The binder covered a mostly helical surface of a RiboL-PSP-HEPN domain-containing protein from Nitrobacteraceae, where exposed hydrophobic side chains lay among charged ones. All structures and outcomes here are a model's predictions, plausible but untested by experiment.

Target sequence: MHQALGEFLTEMGRVEFRVLLLMDLINEAPLEALFDEYSGRTCADKIKIFKKWCDFGGVPDEHKATLQRLYKELDDLRPVRNFLVHGETWEGAFKGKPRQPYRVGLVKKNLEYLDEFERAEHGPNVFDVQQVRDATRRCAGIHRDLAVLRDAIAATAVPFEEEVTQAP

Starting binder: MKIDFNLSPSSPRFRTLLKALFEYAKNTGDEQILKEAKRVERLAESGDPEDQEEAKEEFEELVDFILS

A model of the two together, with the target as the first chain:
Amino acid sequence: MHQALGEFLTEMGRVEFRVLLLMDLINEAPLEALFDEYSGRTCADKIKIFKKWCDFGGVPDEHKATLQRLYKELDDLRPVRNFLVHGETWEGAFKGKPRQPYRVGLVKKNLEYLDEFERAEHGPNVFDVQQVRDATRRCAGIHRDLAVLRDAIAATAVPFEEEVTQAP
Amino acid sequence: MKIDFNLSPSSPRFRTLLKALFEYAKNTGDEQILKEAKRVERLAESGDPEDQEEAKEEFEELVDFILS
Repeated sequence: MHQALGEFLTEMGRVEFRVLLLMDLINEAPLEALFDEYSGRTCADKIKIFKKWCDFGGVPDEHKATLQRLYKELDDLRPVRNFLVHGETWEGAFKGKPRQPYRVGLVKKNLEYLDEFERAEHGPNVFDVQQVRDATRRCAGIHRDLAVLRDAIAATAVPFEEEVTQAP
Repeated sequence: MKIDFNLSPSSPRFRTLLKALFEYAKNTGDEQILKEAKRVERLAESGDPEDQEEAKEEFEELVDFILS
């Protein structure tokens, strides 16, 4: 569990770093101003800032759909990230499952639920190691797609094909 | 395309990216990246041209690692 959470935090951190660098490419504001708005914010606030930056313009029309998709994928991860970061690790067994670590949210109802784990089925508010790894894979996918998008937007140079028609 | 990392360690862009690197290290709990970023900061604050060049090289390696 500890290693899986660490890997998730690493991939979320890479996504957040890529978002800043993507906005540095697209937005005409100086990087310092972008960082001052973005730095030290919650995940939810950073995603809201990312949406604001995407809606502000400067993105070529051919890339707007991809950017909007990536924003939506990241926003869909926000509640998952909040659950994984603000929860606790508990070791227990659900019915028909081996004893293993789970990530569990700390609310009064969850504490009452934990007392009955050995009799209960796996609920939606509890993450096993594989579910944490699946969330990490979603982050890694967003990270790679942000990198590809940035390179595609940065490739604004005039195609060589128009100049090759003059050469022997 | 990579970010142009041919930045003077005294430039506002270099300092801002270094701050972003510190935030990354803290948010991910990556003590090794934090240690290396602190070393870059010390070298960047030196008046020695060799230290300035080393700061630039180490910084580029850290960012490439994170973005890889």

The 68-residue starting binder laid its first helix across target F17, L31 and F35, with salt bridges from binder R13 to target D24 and binder E23 to target K46. Its C-terminal end met target R14 and R18. Each round mutated the parent, the best design up to that point.

## Round 1

T16I/E23A/L67F caused a large predicted loss. Binder E23 had paired with target K46 and hydrogen-bonded to the G40 backbone, and alanine could do neither. Binder I16 kept target F35 but lost L31 and E32, while binder F67 added target H143. The lost polar bonds may have mattered most.

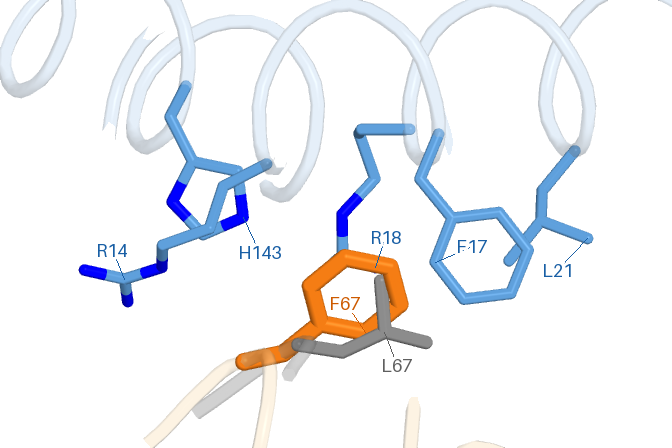
Binder L67F beside target F17, R18, L21 and H143, with the old side chain gray, the new one orange and the target's residues blue. Each close-up shows one of several predicted models, with close polar atoms joined by dashes; the description keeps to bonds found in a majority of the models.

## Round 2

R13K/Y24F/G47K left computed binding about level, and the parent stayed. Binder K13 preserved the bridge to target D24, and binder F24 still lay against target G13 and R14, suggesting that charge and ring were the useful features. Binder position 47 remained off the interface.

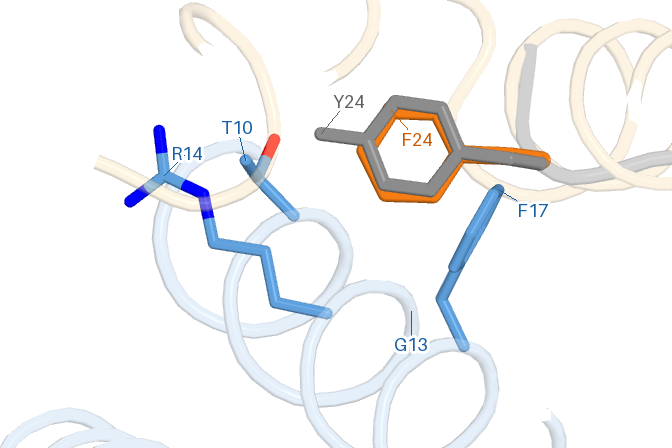
Binder Y24F with target T10, G13, R14 and F17.

## Round 3

N27H/T28R/L67D gave a much poorer predicted binder. Near the end of the first helix, binder H27 lost its predecessor's faint contacts, and R28 kept target T10 but lost L9. Binder D67 traded packing on target F17 and L21 for salt bridges to R18 and R150. Those bridges looked favorable, so the cost may have arisen at binder 27 or 28.

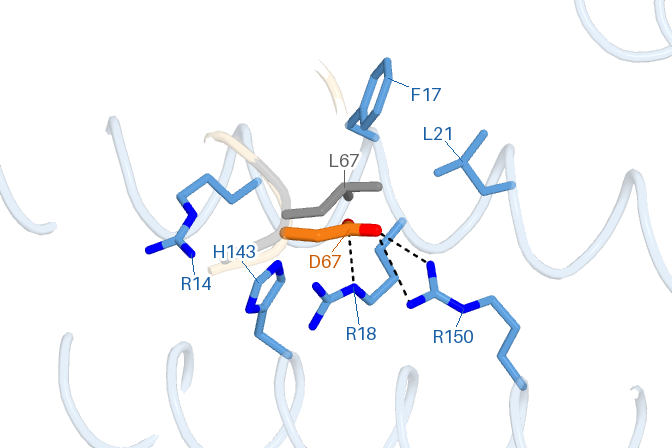
Binder L67D with target F17, R18, L21 and R150.

## Round 4

E23N/I66E/S68V was less likely to bind, by the model. The binder moved, placing its N23 by target P124 and N125 and its tail along target T89 to E91. Removing both the bridge to target K46 and the isoleucine on target F17 plausibly undermined the original placement.

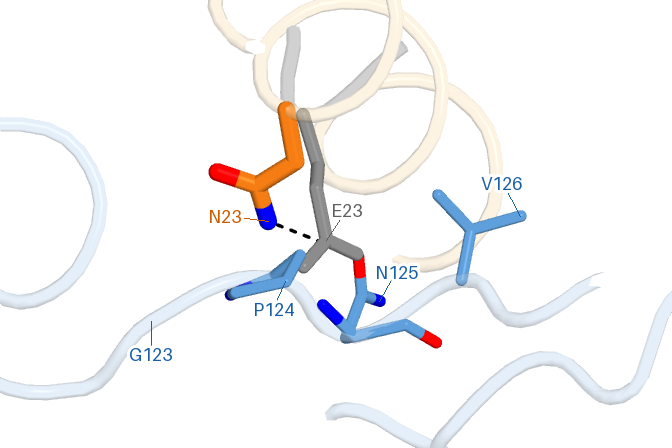
Binder E23N near target P124 and N125, with the old binder laid onto the new pose.

## Round 5

With M1I/R13Y/E23M, computed binding went down. Binder Y13 offered target D24 only a hydrogen bond, and binder M23 rested on target F35, Y38 and S39 without pairing with K46. New packing of binder I1 on target R18 and R150 apparently could not replace the salt bridges.

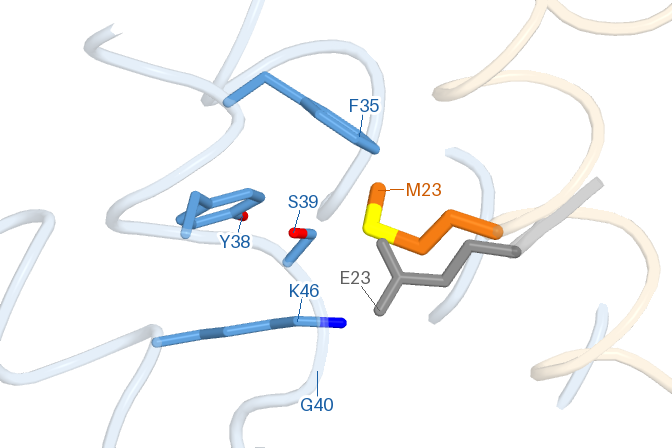
Binder E23M with target F35, Y38, S39 and K46.

## Round 6

M1L/R13M produced a predicted loss. Binder L1 reached target A154, but binder M13 only grazed target D24, L31 and E32. Methionine is long like arginine but uncharged, so the missing bridge to target D24 was the likely cause.

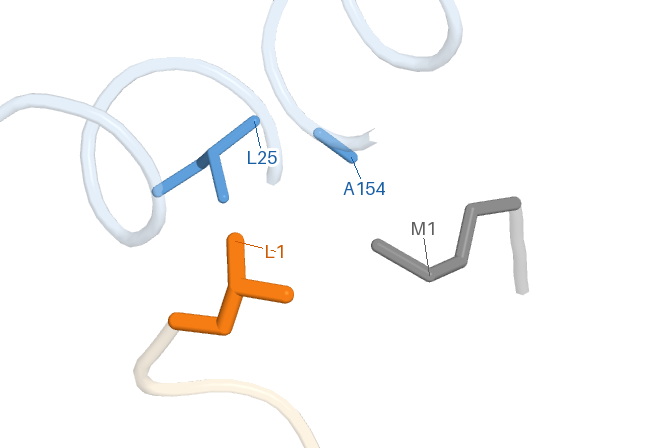
Binder M1L near target L25 and A154, with the old binder laid onto the new pose.

## Round 7

Y24R/S68E was far less likely to bind, and the model found no reliable placement. Binder Y24 had covered target G13 and R14, and binder S68 had made a backbone hydrogen bond to that arginine. Replacing the ring with a positive charge beside target R14 may have been repulsive.

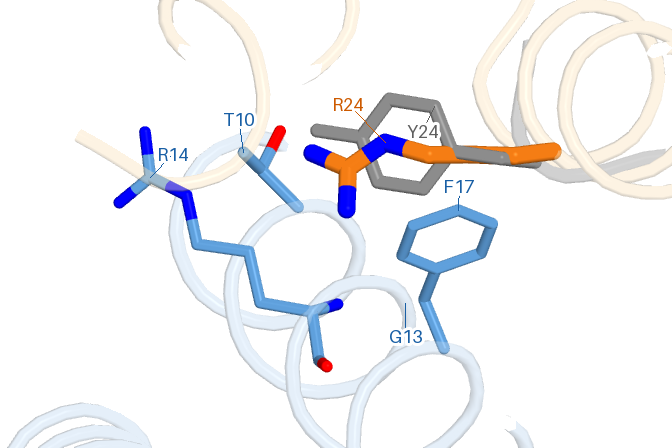
Binder Y24R with target T10, G13, R14 and F17.

## Round 8

Computed binding fell sharply with E23Q/L67K. Binder Q23, shaped like glutamate but neutral, merely brushed target G40 and K46. Binder K67 lost target F17 and brought a like charge close to R18. Both mutations probably worsened the charge match.

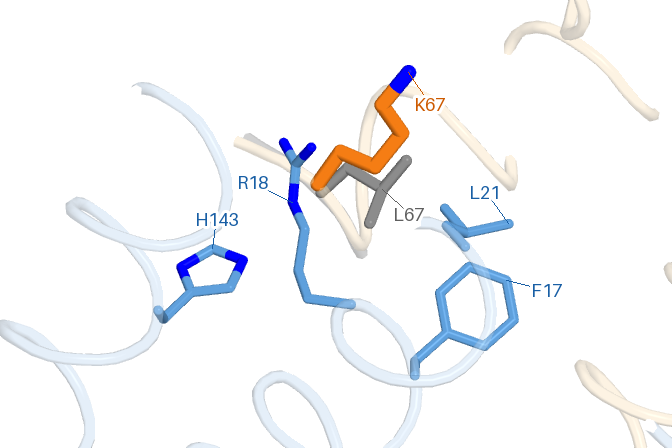
Binder L67K with target F17, R18, L21 and H143.

## Round 9

R13E/T16E brought a large predicted loss, with no dependable docking. Binder R13 had bridged to target D24, and binder T16 had nestled among target L31, E32 and F35. Glutamates there would be expected to repel the target's acids and suit its hydrophobic residues poorly.

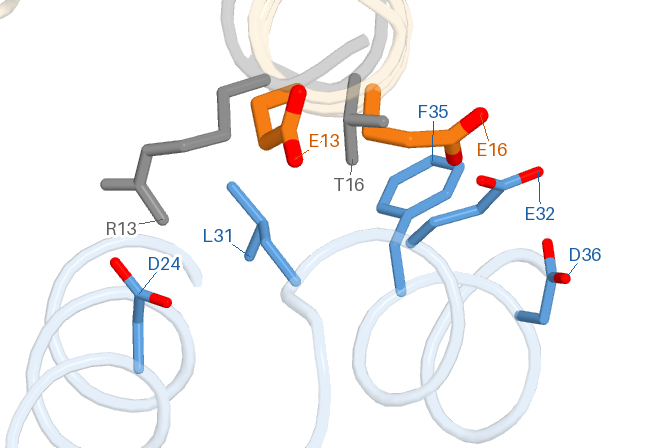
Binder R13E/T16E with target D24, L31, E32 and F35.

## Round 10

D4H/L67D was a better predicted binder and became the parent. Binder D67 gave up target F17 but kept L21 and formed salt bridges to R18 and R150. The binder shifted, bringing its I3 against target D24, while H4 made no lasting contact. Charge pairing was the likeliest benefit, though it was not isolated, and the contrast with round 3 pointed to N27H/T28R as the liability there.

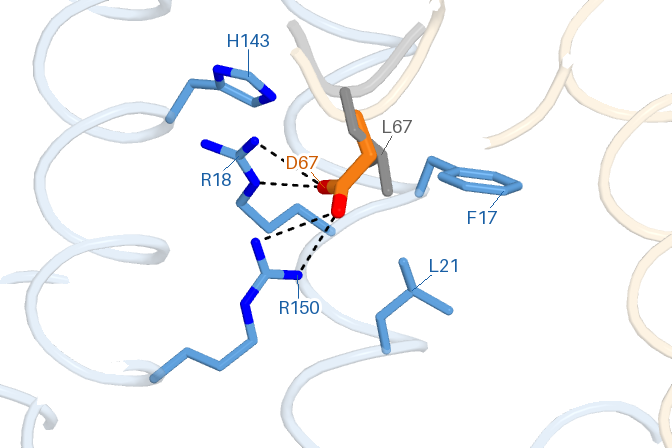
Binder L67D with target R18, L21, H143 and R150.

## Round 11

L7F/R13A/V63F lowered computed binding steeply. Binder A13 could not bridge to target D24, again a probable cost. The bulkier binder F63 added target L21 to its F17 contact, while binder D67 lost that leucine. Binder F7 stayed clear of the target.

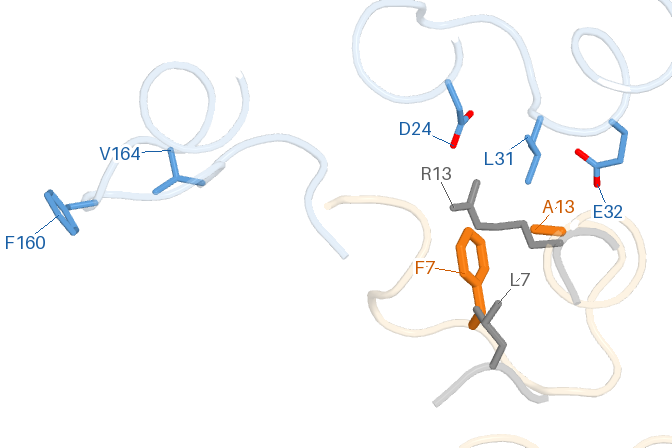
Binder L7F/R13A with target D24, L31, E32 and F160.

## Round 12

Y24F/E36Q/V40A was much less likely to bind, by the model. Binder F24 retained target G13 and R14, and binder positions 36 and 40 lay off the interface, so direct contacts explained little. Binder I3, V63 and D67 all lost packing. Since Y24F had appeared harmless in round 2, the second-helix mutations may have disturbed the fold.

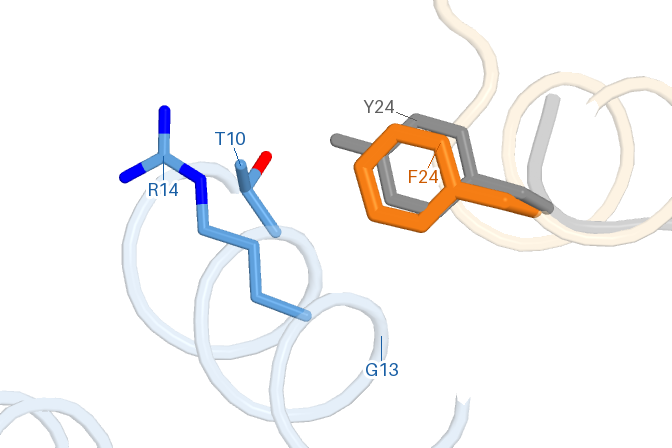
Binder Y24F with target T10, G13 and R14.

## Round 13

A20I/T28V/D67E yielded a poorer predicted binder. Binder E67 kept the bridges to target R18 and R150, and binder V28 kept target T10. Binder I20 added target L20 and L31, but binder I3, P12 and L21 lost contacts. The larger side chain at binder 20 may have wedged the surfaces apart.

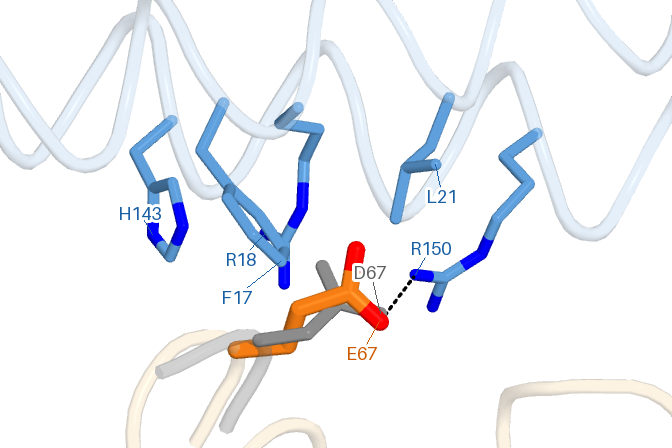
Binder D67E with target F17, R18 and R150.

## Round 14

For M1V/T28E/S68W the predicted loss was large, and the binder could not be placed with confidence. In the parent, binder M1 had touched target F160, binder T28 target T10, and binder S68 target R14. Charge at 28 or bulk at 68 may have fitted badly, but no contacts were available to decide.

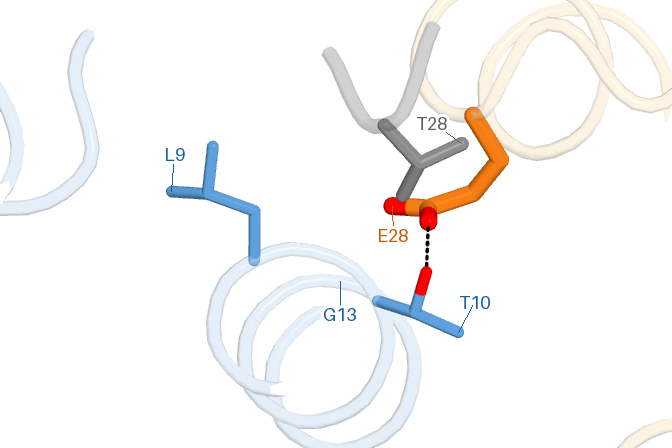
Binder T28E with target L9, T10 and G13.

## Round 15

Computed binding declined with K2V/N6D, both in the N-terminal loop. Binder V2 settled on target L21, while binder I3 and D67 left it, and binder D6 lost a marginal contact with target T165. The valine seemingly displaced existing packing.

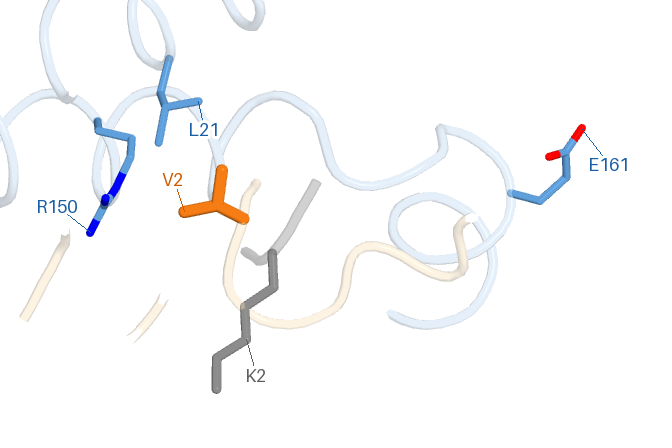
Binder K2V with target L21, R150 and E161.

## Round 16

L17E/F65Q made a far poorer predicted binder. Binder E17 still touched target L31, and binder Q65 still skimmed target R14, but binder A20 and L21 lost target F17. Making these hydrophobic positions polar probably loosened the binder's core and put a charge against a leucine.

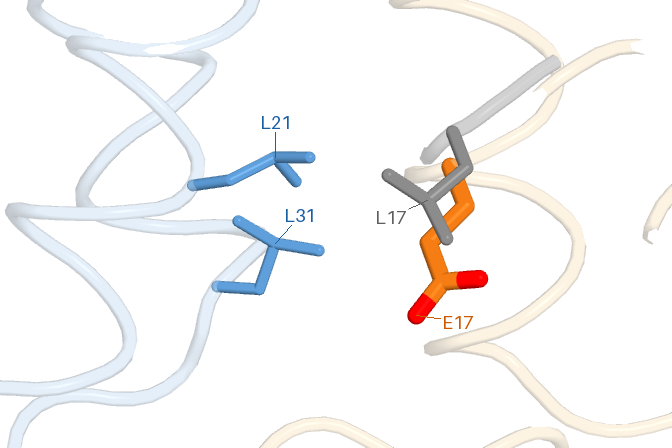
Binder L17E with target L21 and L31.

## Round 17

M1Q/R13K/L21I gave a predicted gain and was kept. Binder K13 maintained the bridge to target D24, binder I21 stayed on target F17, and binder position 1 moved from target F160 to A154. Binder S68 gained a further hydrogen bond to target R14. These modest changes did not reveal which mutation helped.

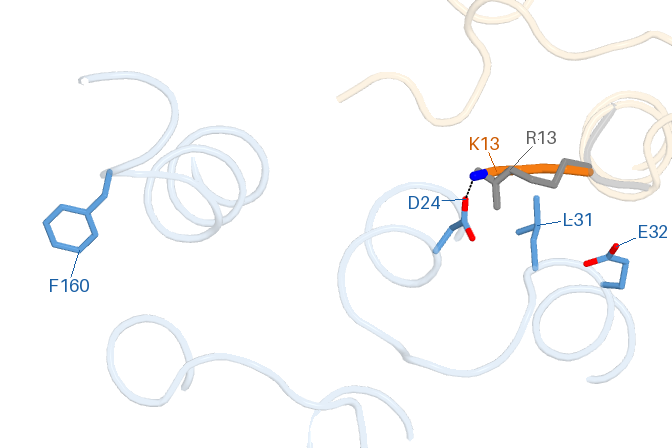
Binder R13K with target D24, L31, E32 and F160.

## What the predictions favor

The best design came from round 17 and carried M1Q/D4H/R13K/L21I/L67D. The model placed it confidently and found it far more likely to bind than the starting binder.

Final binder: QKIHFNLSPSSPKFRTLLKAIFEYAKNTGDEQILKEAKRVERLAESGDPEDQEEAKEEFEELVDFIDS

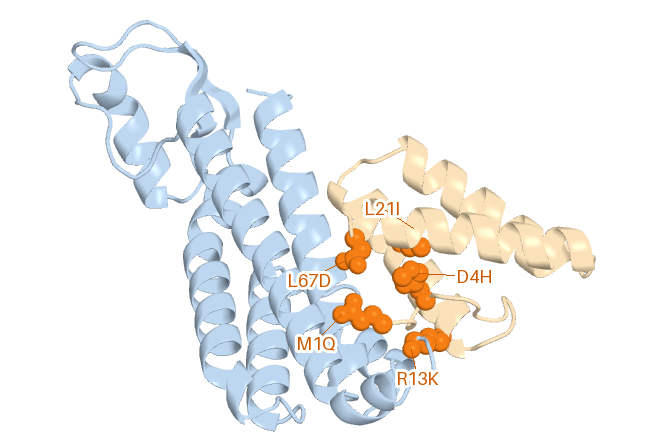
The final complex, with the target pale blue, the binder pale orange and side chains differing from the start as orange spheres.

The predictions favored a hydrophobic center bordered by matched charges, although mutations were never tested singly. The binder did best with lysine or arginine at 13 for target D24, glutamate at 23 for target K46 and the G40 backbone, and aspartate at 67 for target R18 and R150. Between them, binder T16, L17, a small A20, I21, V63 and I66 covered target F17, L31 and F35, and an aromatic ring at binder 24 lay over target G13 and R14.

The model disfavored designs that removed the charge at binder 13 or 23, put positive charge at 24 or 67, placed acids at 16 or 17, or replaced T28 or S68. Extra bulk at binder 20 or 63 added contacts without a predicted gain, and positions away from the interface were not necessarily safe to change.